# A minibinder against a universal stress protein

The target was a universal stress protein family protein.

Target sequence: MKEGSAMTPLPSHPRRDRAPRLARAGLVRPVAAVLTDRIDDLAVAETAARMALPRRVPLLLIAVMPPDIHRQGDGPLSAPLRAVLARVMPRIGPHATGYIPEVFHLPSGRGSRLAAAGELLALAARHRAPDVVAARSGPEGLDAFTLIEAASLRGGQSVHTVAPAAWVPLRSPSP

Starting binder: GYDAEALIYPLKNENGKTMLQLFAVLTDKETGESVILKPPNPAEEVTEEDIKAHIEKSIALLEQ

Here is the predicted structure of the unmutated complex.
Amino acid sequence: MKEGSAMTPLPSHPRRDRAPRLARAGLVRPVAAVLTDRIDDLAVAETAARMALPRRVPLLLIAVMPPDIHRQGDGPLSAPLRAVLARVMPRIGPHATGYIPEVFHLPSGRGSRLAAAGELLALAARHRAPDVVAARSGPEGLDAFTLIEAASLRGGQSVHTVAPAAWVPLRSPSP
Amino acid sequence: GYDAEALIYPLKNENGKTMLQLFAVLTDKETGESVILKPPNPAEEVTEEDIKAHIEKSIALLEQ
């Protein structure tokens, strides 16, 4: 049997217990969707879902929230996170193998122009999400230009922008 | 172990009929991380038995 002549040792313990379980559940290499509680969230989520479907990978749903000044509890199903999920998950529900919900609180102080984007991209990187989908506009520090600049400085991630939907000024509600 | 919670959302199918989409949110008690596995197909009704079955199946996948 001939394999490559060099072999990288596997980590000895913590990642082994977690990584095979996540891999069996299909929860690896997600496509990240940056959701900012704006009208573009659905287009962002749909674009991420279309990228994820042929790859058979989950979505990392990053709900961007105001600074957590009072530490009011940002558990996985906080009311603000549920509200963001309620707007997008019904439209994309069957398109992905799974979802990893995350909350990202904007920094509460004056940081560098790239600080929020860098922290958001670090969150995506912890989930091994090389692709990040975001709308062109967003909260301060999280517009697409700023995210792209932060990603180019970090390396290893691609930011995919979604243009605003512009072709139907009014759309009939579908109750 | 996992803590489990069901989320149920209405959606419209292509005929305009309202269906219910079930999601099970599973939170790892040790890490606090949450995941939602592939949901079942939307249905006109979602019973407690449907919820329990989906949650049990989802936990089994995560623990294997």

Every structure and every effect on binding described here was computed, and none was measured.

## The second and third strands

Round one changed the binder's valine 25 to phenylalanine and lysine 38 to proline. The valine had touched the target's Leu77, and the lysine had made a backbone hydrogen bond to its Thr97. With both mutations, the binder was predicted to outperform the starting design, so it became the parent. The phenylalanine reached the target's Pro76, Leu77, Leu81, Leu85 and Pro101, while the proline traded the hydrogen bond for packing against Thr97 and Gly98. Covering that hydrophobic patch plausibly helped, though neither mutation was tried alone.

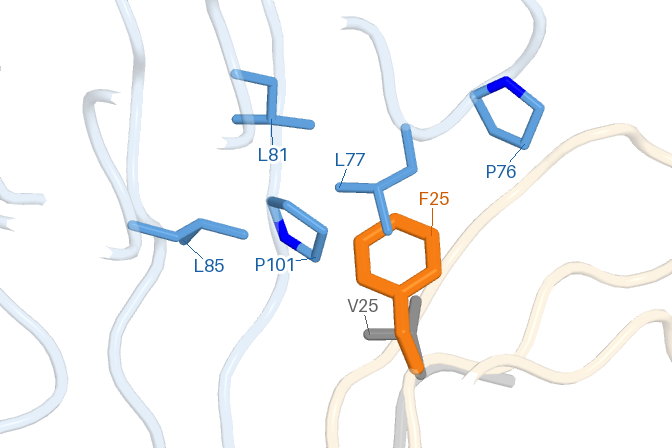
Valine 25 to phenylalanine, with the old side chain gray, the new one orange, and the target's Pro76, Leu77, Leu81, Leu85 and Pro101 blue. Throughout, dashed lines are the polar contacts of just the one model drawn; the description keeps to bonds found in a majority of the models.

Round two took glutamine 21 to phenylalanine and isoleucine 36 to leucine. The glutamine had hydrogen-bonded to the target's Pro90 backbone and touched Pro94. The isoleucine had met its Leu85, Met89, Tyr99 and Pro101, with a backbone hydrogen bond to Tyr99. Estimated affinity was lower than the parent's. The phenylalanine only grazed Pro94, and the leucine lost Leu85 and Pro101, so either could have been responsible.

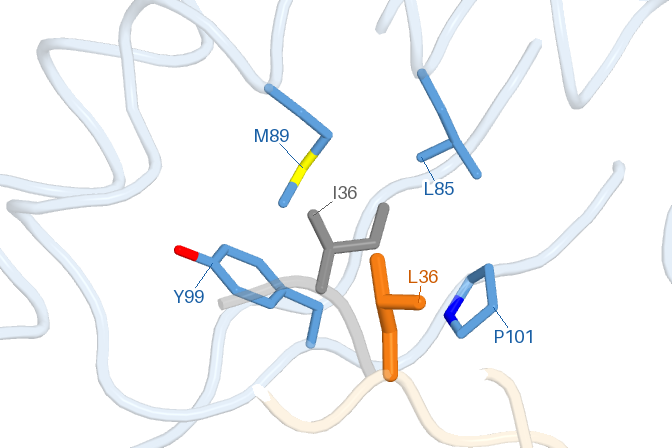
Isoleucine 36 to leucine, beside the target's Leu85, Met89, Tyr99 and Pro101.

Next came threonine 27 to lysine, beside the target's Pro76, with that same isoleucine 36 to tyrosine. Modelled association was strongly disfavored relative to the parent. No reliable pose emerged, so crowding by the larger side chains was only a guess.

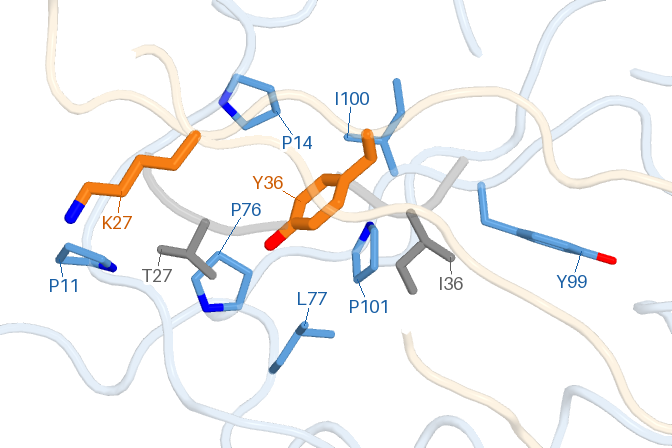
Isoleucine 36 to tyrosine and threonine 27 to lysine, with target residues including Pro76, Leu77, Tyr99 and Pro101.

Round four changed proline 39 to aspartate, at a binder loop position with no lasting target contact. The swap gave a stronger predicted binder and a new parent. The aspartate made no lasting contact either, leaving the gain unexplained.

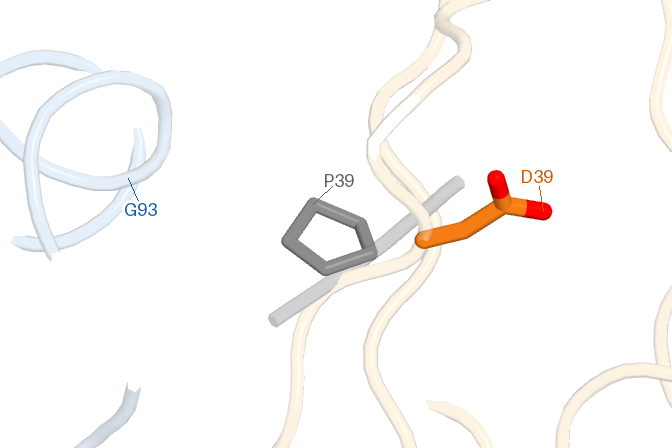
Proline 39 to aspartate, with the target's Gly93.

Round five took phenylalanine 25 to methionine, on the hydrophobic patch, and glutamate 30 to tryptophan, in a loop that brushed the target's Arg15. The parent was predicted to remain the better binder by far. The methionine kept only the target's Pro76 and Leu77, and the tryptophan merely grazed its Leu10. Thinner coverage of the patch was a likely contributor.

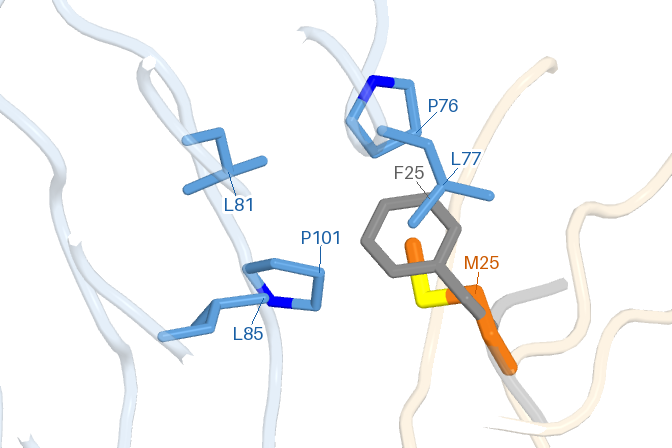
Phenylalanine 25 to methionine, among the target's Pro76, Leu77, Leu81, Leu85 and Pro101.

## Across the sheet and onto the helix

Round six combined leucine 7 to tyrosine with isoleucine 36 to methionine. The leucine, on the first strand, had lightly touched the target's Leu77, Arg82 and Leu85, while the isoleucine lay against its Leu85, Tyr99 and Pro101. Estimated affinity fell far below the parent's. The methionine kept those contacts and the tyrosine leaned on Leu77 and Arg82, but the binder's Phe25 and Thr27 lost some packing. Perhaps the added bulk shifted the sheet.

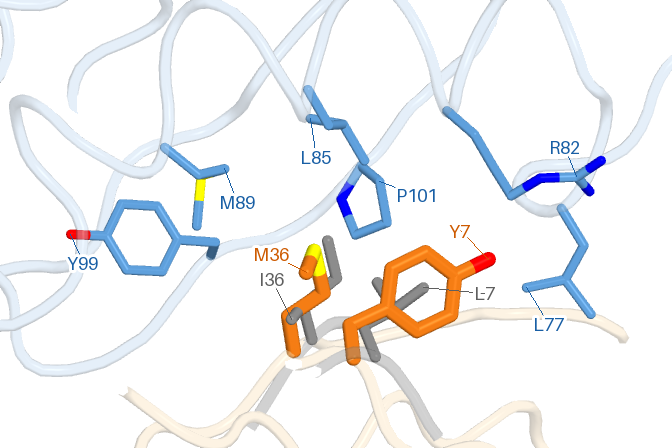
Isoleucine 36 to methionine and leucine 7 to tyrosine, near the target's Leu77, Arg82, Leu85, Tyr99 and Pro101.

Round seven changed leucine 7 to phenylalanine and serine 34 to glycine, the serine having touched the target's Pro101. Predicted association was heavily disfavored. The phenylalanine met the target's Arg82 and the glycine's backbone bonded to its Arg18, but again the binder's Phe25 and Thr27 lost contacts. Glycine may also have loosened the strand.

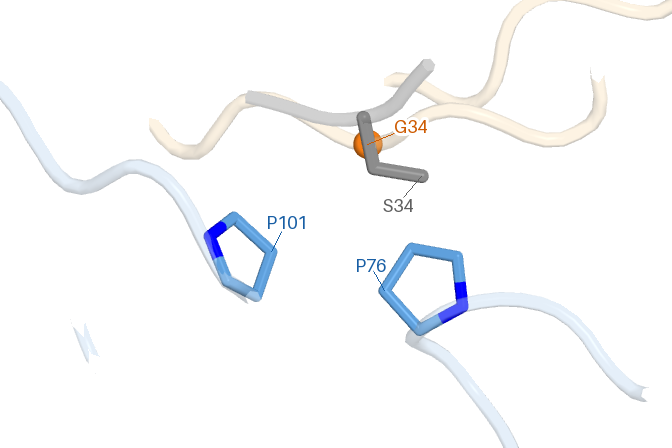
Serine 34 to glycine, near the target's Pro76 and Pro101.

Round eight took glutamine 21 to tyrosine, beside the target's Pro94, and leucine 61 to phenylalanine, where the binder's helix met the target's Ala25. The result was a stronger binder in the prediction, and both mutations were carried forward. The tyrosine covered the target's Gly93 and Pro94, and the phenylalanine reached Ala25 and Leu27. The broader packing apparently outweighed a lost salt bridge between the binder's Glu33 and the target's Arg18.

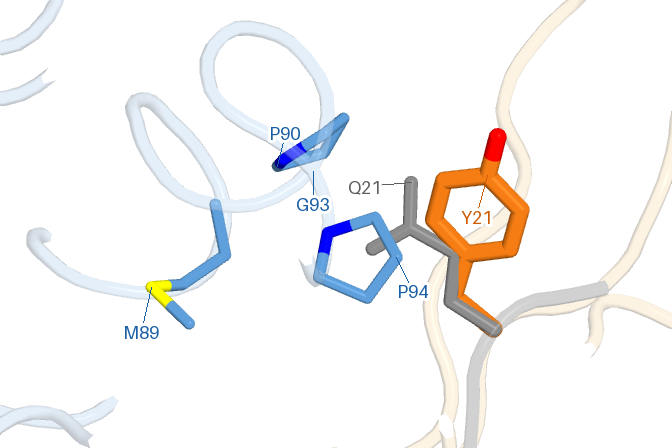
Glutamine 21 to tyrosine, by the target's Met89, Pro90, Gly93 and Pro94.

Round nine changed glutamate 5 to arginine and threonine 27 to aspartate. The glutamate had formed a salt bridge with the target's Arg82, and the threonine had rested on its Pro76. The parent was expected to be much the better binder. Both contacts vanished, leaving the arginine against the target's Leu77 and the aspartate hardly reaching it. Like charge near Arg82 and an acid beside a nonpolar patch were both plausible costs.

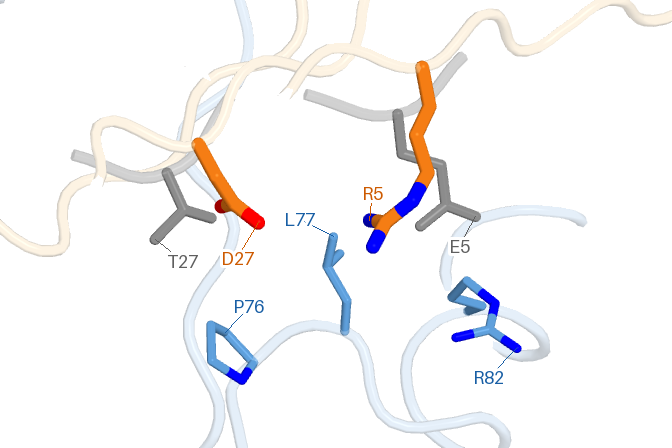
Glutamate 5 to arginine and threonine 27 to aspartate, with the target's Pro76, Leu77 and Arg82.

## Around the target's Arg21 and Pro90

Round ten changed glutamate 63 to asparagine, at the end of the binder's helix, which brushed the target's Arg21. Estimated affinity was close to the parent's, and the parent stayed. The asparagine hydrogen-bonded to Arg21, but such a bond may add little when water competes for it.

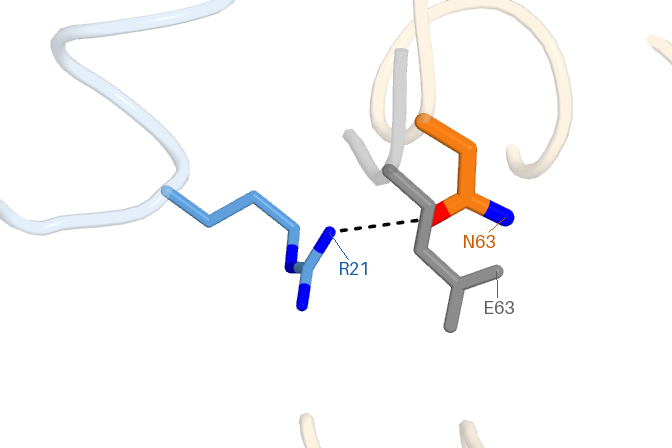
Glutamate 63 to asparagine, next to the target's Arg21.

Round eleven paired leucine 11 to phenylalanine with proline 42 to alanine. The leucine had rested on the target's Pro90, while the proline sat in a loop without persistent contact. Computed association was favored over the parent, which this design replaced. The phenylalanine only skimmed Pro90 and the alanine found no partner. The binder's Tyr21 did gain Pro90, but the contacts offered no clear explanation.

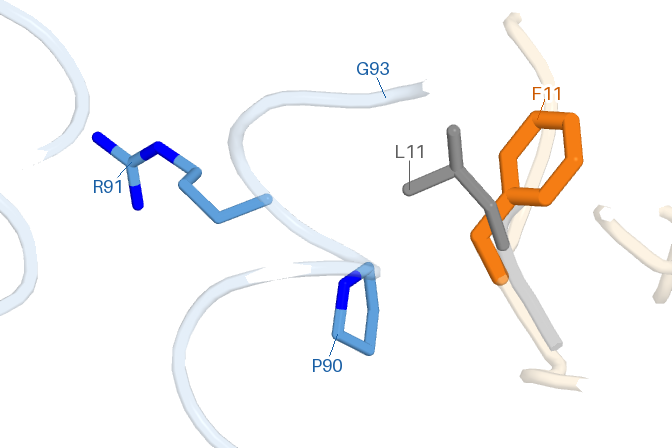
Leucine 11 to phenylalanine, near the target's Pro90, Arg91 and Gly93.

Round twelve took leucine 7 to tryptophan and leucine 62 to tyrosine. Both leucines had made light contact, the first around the target's Arg82 and the second with its Arg21, Leu22, Ala25 and Leu27. These swaps left a far weaker predicted binder. The tryptophan pressed on the target's Arg82 and Leu85, and the tyrosine on Arg21 and Leu22. Meanwhile the binder's Tyr9 and Ile36 lost Leu85, suggesting that new bulk had displaced useful packing.

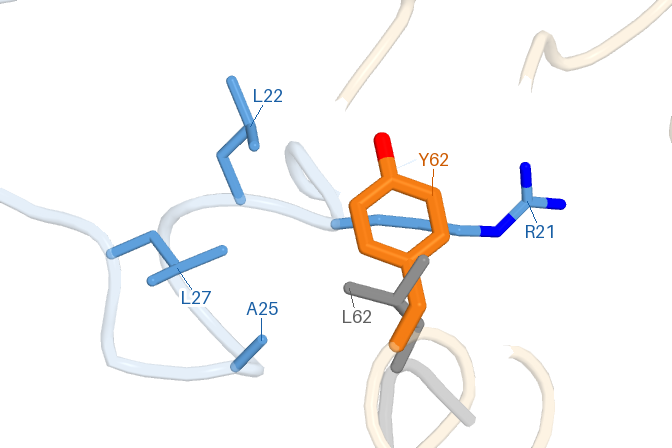
Leucine 62 to tyrosine, beside the target's Arg21, Leu22, Ala25 and Leu27.

Round thirteen changed tyrosine 2 to glutamate, where the first strand grazed the target's Arg21. The parent was predicted to bind far better. An acid near an arginine might sound attractive, yet the variant had no dependable pose. Possibly the ring had supported the binder's own fold.

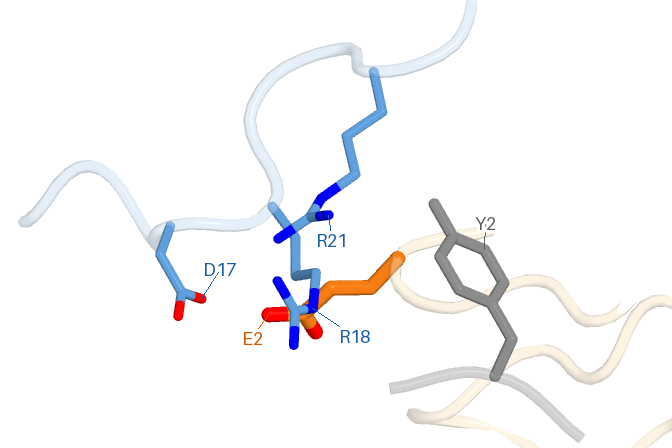
Tyrosine 2 to glutamate, laid onto the parent's pose near the target's Asp17, Arg18 and Arg21.

## The first strand and the surface near the target's Pro94

Round fourteen took phenylalanine 23 to tyrosine and aspartate 28 to serine. The phenylalanine had lain against the target's Met89, Pro94 and Tyr99, and the aspartate had brushed its Arg21. Estimated affinity was about level with the parent's, so neither mutation was kept. The tyrosine preserved the packing and hydrogen-bonded to the target's Gly93 backbone, while the serine lost touch. The ring seemed to matter more than the hydroxyl.

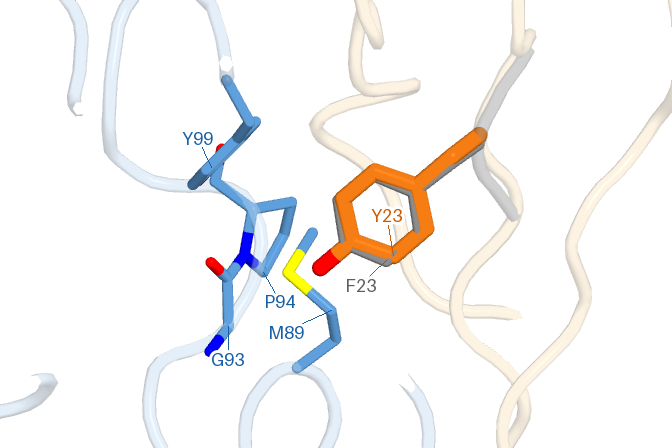
Phenylalanine 23 to tyrosine, with the target's Met89, Gly93, Pro94 and Tyr99.

Round fifteen revisited leucine 7 to tyrosine, near the target's Arg82, now with proline 10 to leucine, at the fringe of its Pro90. Predicted association was sharply disfavored. With no trustworthy pose we could not see why, though every ring tried at position 7 had come with a large loss.

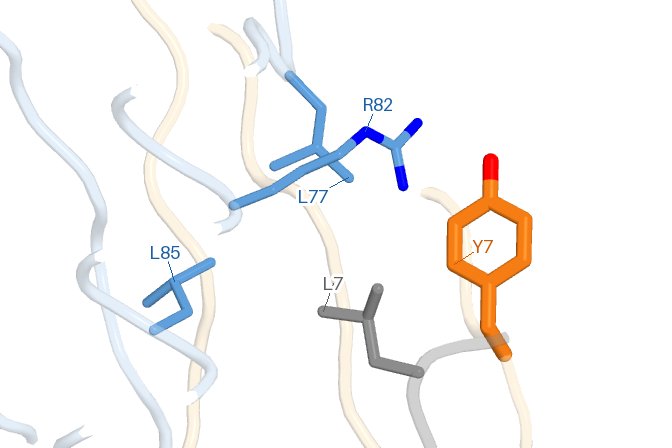
Leucine 7 to tyrosine, laid onto the parent's pose by the target's Leu77, Arg82 and Leu85.

Round sixteen changed tyrosine 2 to phenylalanine, near the target's Arg21, and tyrosine 21 to arginine, which removed a ring spanning the target's Pro90, Gly93 and Pro94. The binder came out weaker in the prediction. The phenylalanine settled against the target's Arg21. The new arginine kept Pro90 and Gly93 and hydrogen-bonded to the Pro90 backbone, but both it and the binder's Phe23 lacked contact with Pro94, a plausible cost.

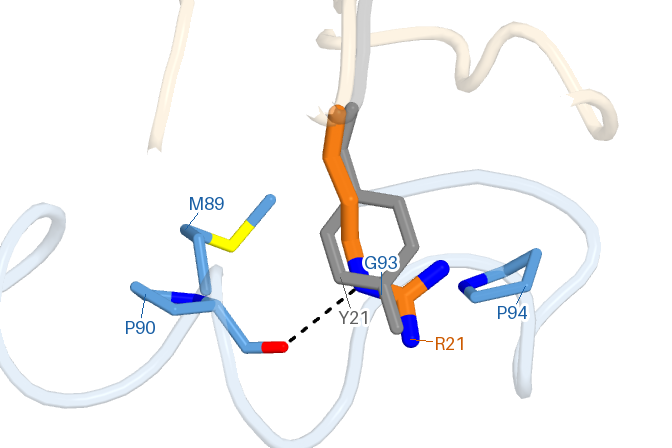
Tyrosine 21 to arginine, by the target's Met89, Pro90, Gly93 and Pro94.

Round seventeen combined leucine 7 to aspartate, again near the target's Arg82, with proline 38 to leucine. The proline had sat against the target's Pro94 and Tyr99. The parent was expected to outperform this variant by a wide margin. The aspartate gained a salt bridge to Arg82, but the new leucine exchanged Tyr99 for Gly93, and the binder's Tyr9, Tyr21 and Phe23 each lost some packing. The bridge apparently could not compensate.

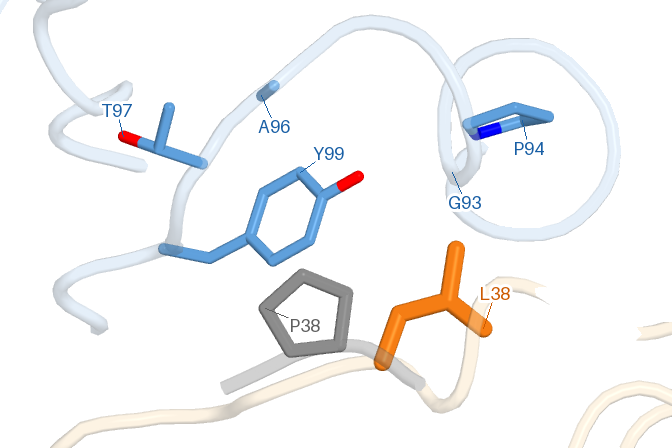
Proline 38 to leucine, among the target's Gly93, Pro94, Ala96, Thr97 and Tyr99.

Round eighteen changed only tyrosine 21 to valine, over the target's Pro90, Gly93 and Pro94. Estimated affinity dropped below the parent's. The valine reached just Pro94, and although the binder's Phe11 picked up Gly93 and Pro94, the tyrosine's broad coverage was probably missed.

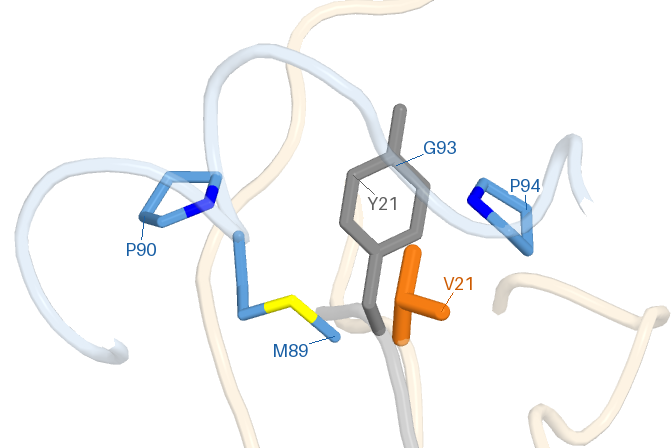
Tyrosine 21 to valine, with the target's Met89, Pro90, Gly93 and Pro94.

Round nineteen took tyrosine 2 to tryptophan, at its glancing contact with the target's Arg21. Modelled association was on par with the parent, which was retained. The tryptophan lay more fully against Arg21 without benefit, suggesting that an aromatic ring suited this position for reasons beyond that contact.

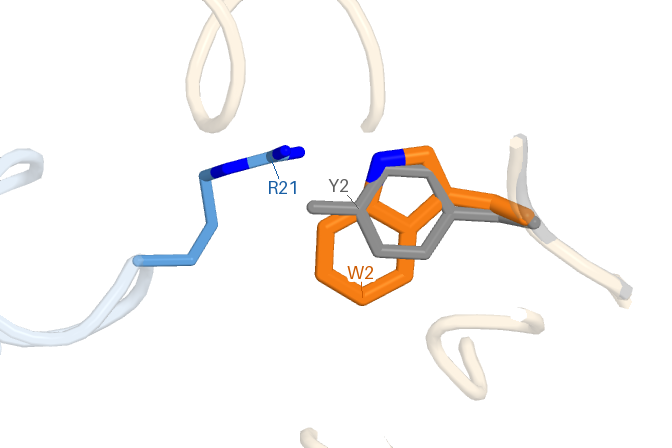
Tyrosine 2 to tryptophan, beside the target's Arg21.

## What this target wants

The best design came from round eleven. It had a confidently modelled interface and was predicted to bind far better than the start.

Final binder: GYDAEALIYPFKNENGKTMLYLFAFLTDKETGESVILPDPNAAEEVTEEDIKAHIEKSIAFLEQ

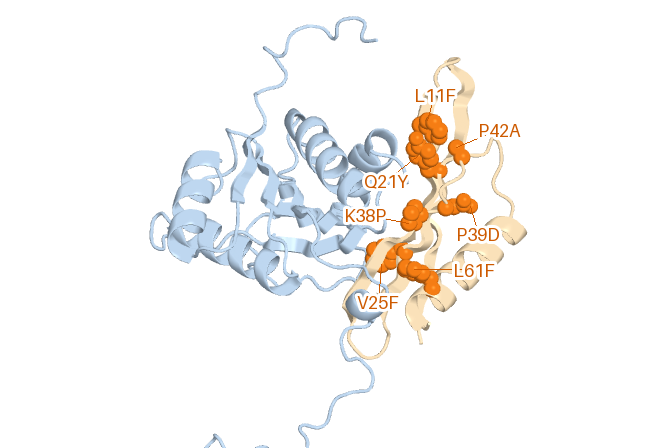
The final complex, with the target pale blue, the binder pale orange, and side chains that differ from the start as orange spheres.

The predictions favored a broad, largely nonpolar sheet face. The binder's Phe25 covered the target's Pro76, Leu77 and Pro101, while its Tyr9, Tyr21 and Phe23 spread rings across the surface from the target's Leu85 to Tyr99. The binder's branched Ile36 combined packing with a backbone hydrogen bond to the target's Tyr99, with compact Pro38 nearby and small Thr27 and Ser34 against target prolines. At the edges, the binder's Glu5 paired with the target's Arg82, and its Val35 and Phe61 covered the target's Leu22, Ala25 and Leu27. The binder's Phe11, Asp39 and Ala42 were also carried forward, without a clear contact-based reason.

The predictions disfavored glutamate at binder position 2 and valine at 21. They also disfavored every design that replaced Leu7, Thr27 or Ile36, reversed the charge of Glu5, or gave up Phe25 or Pro38, although those mutations always came in pairs. Extra hydrogen bonds and salt bridges brought no evident gain, so the predictions favored preserving the close nonpolar fit first.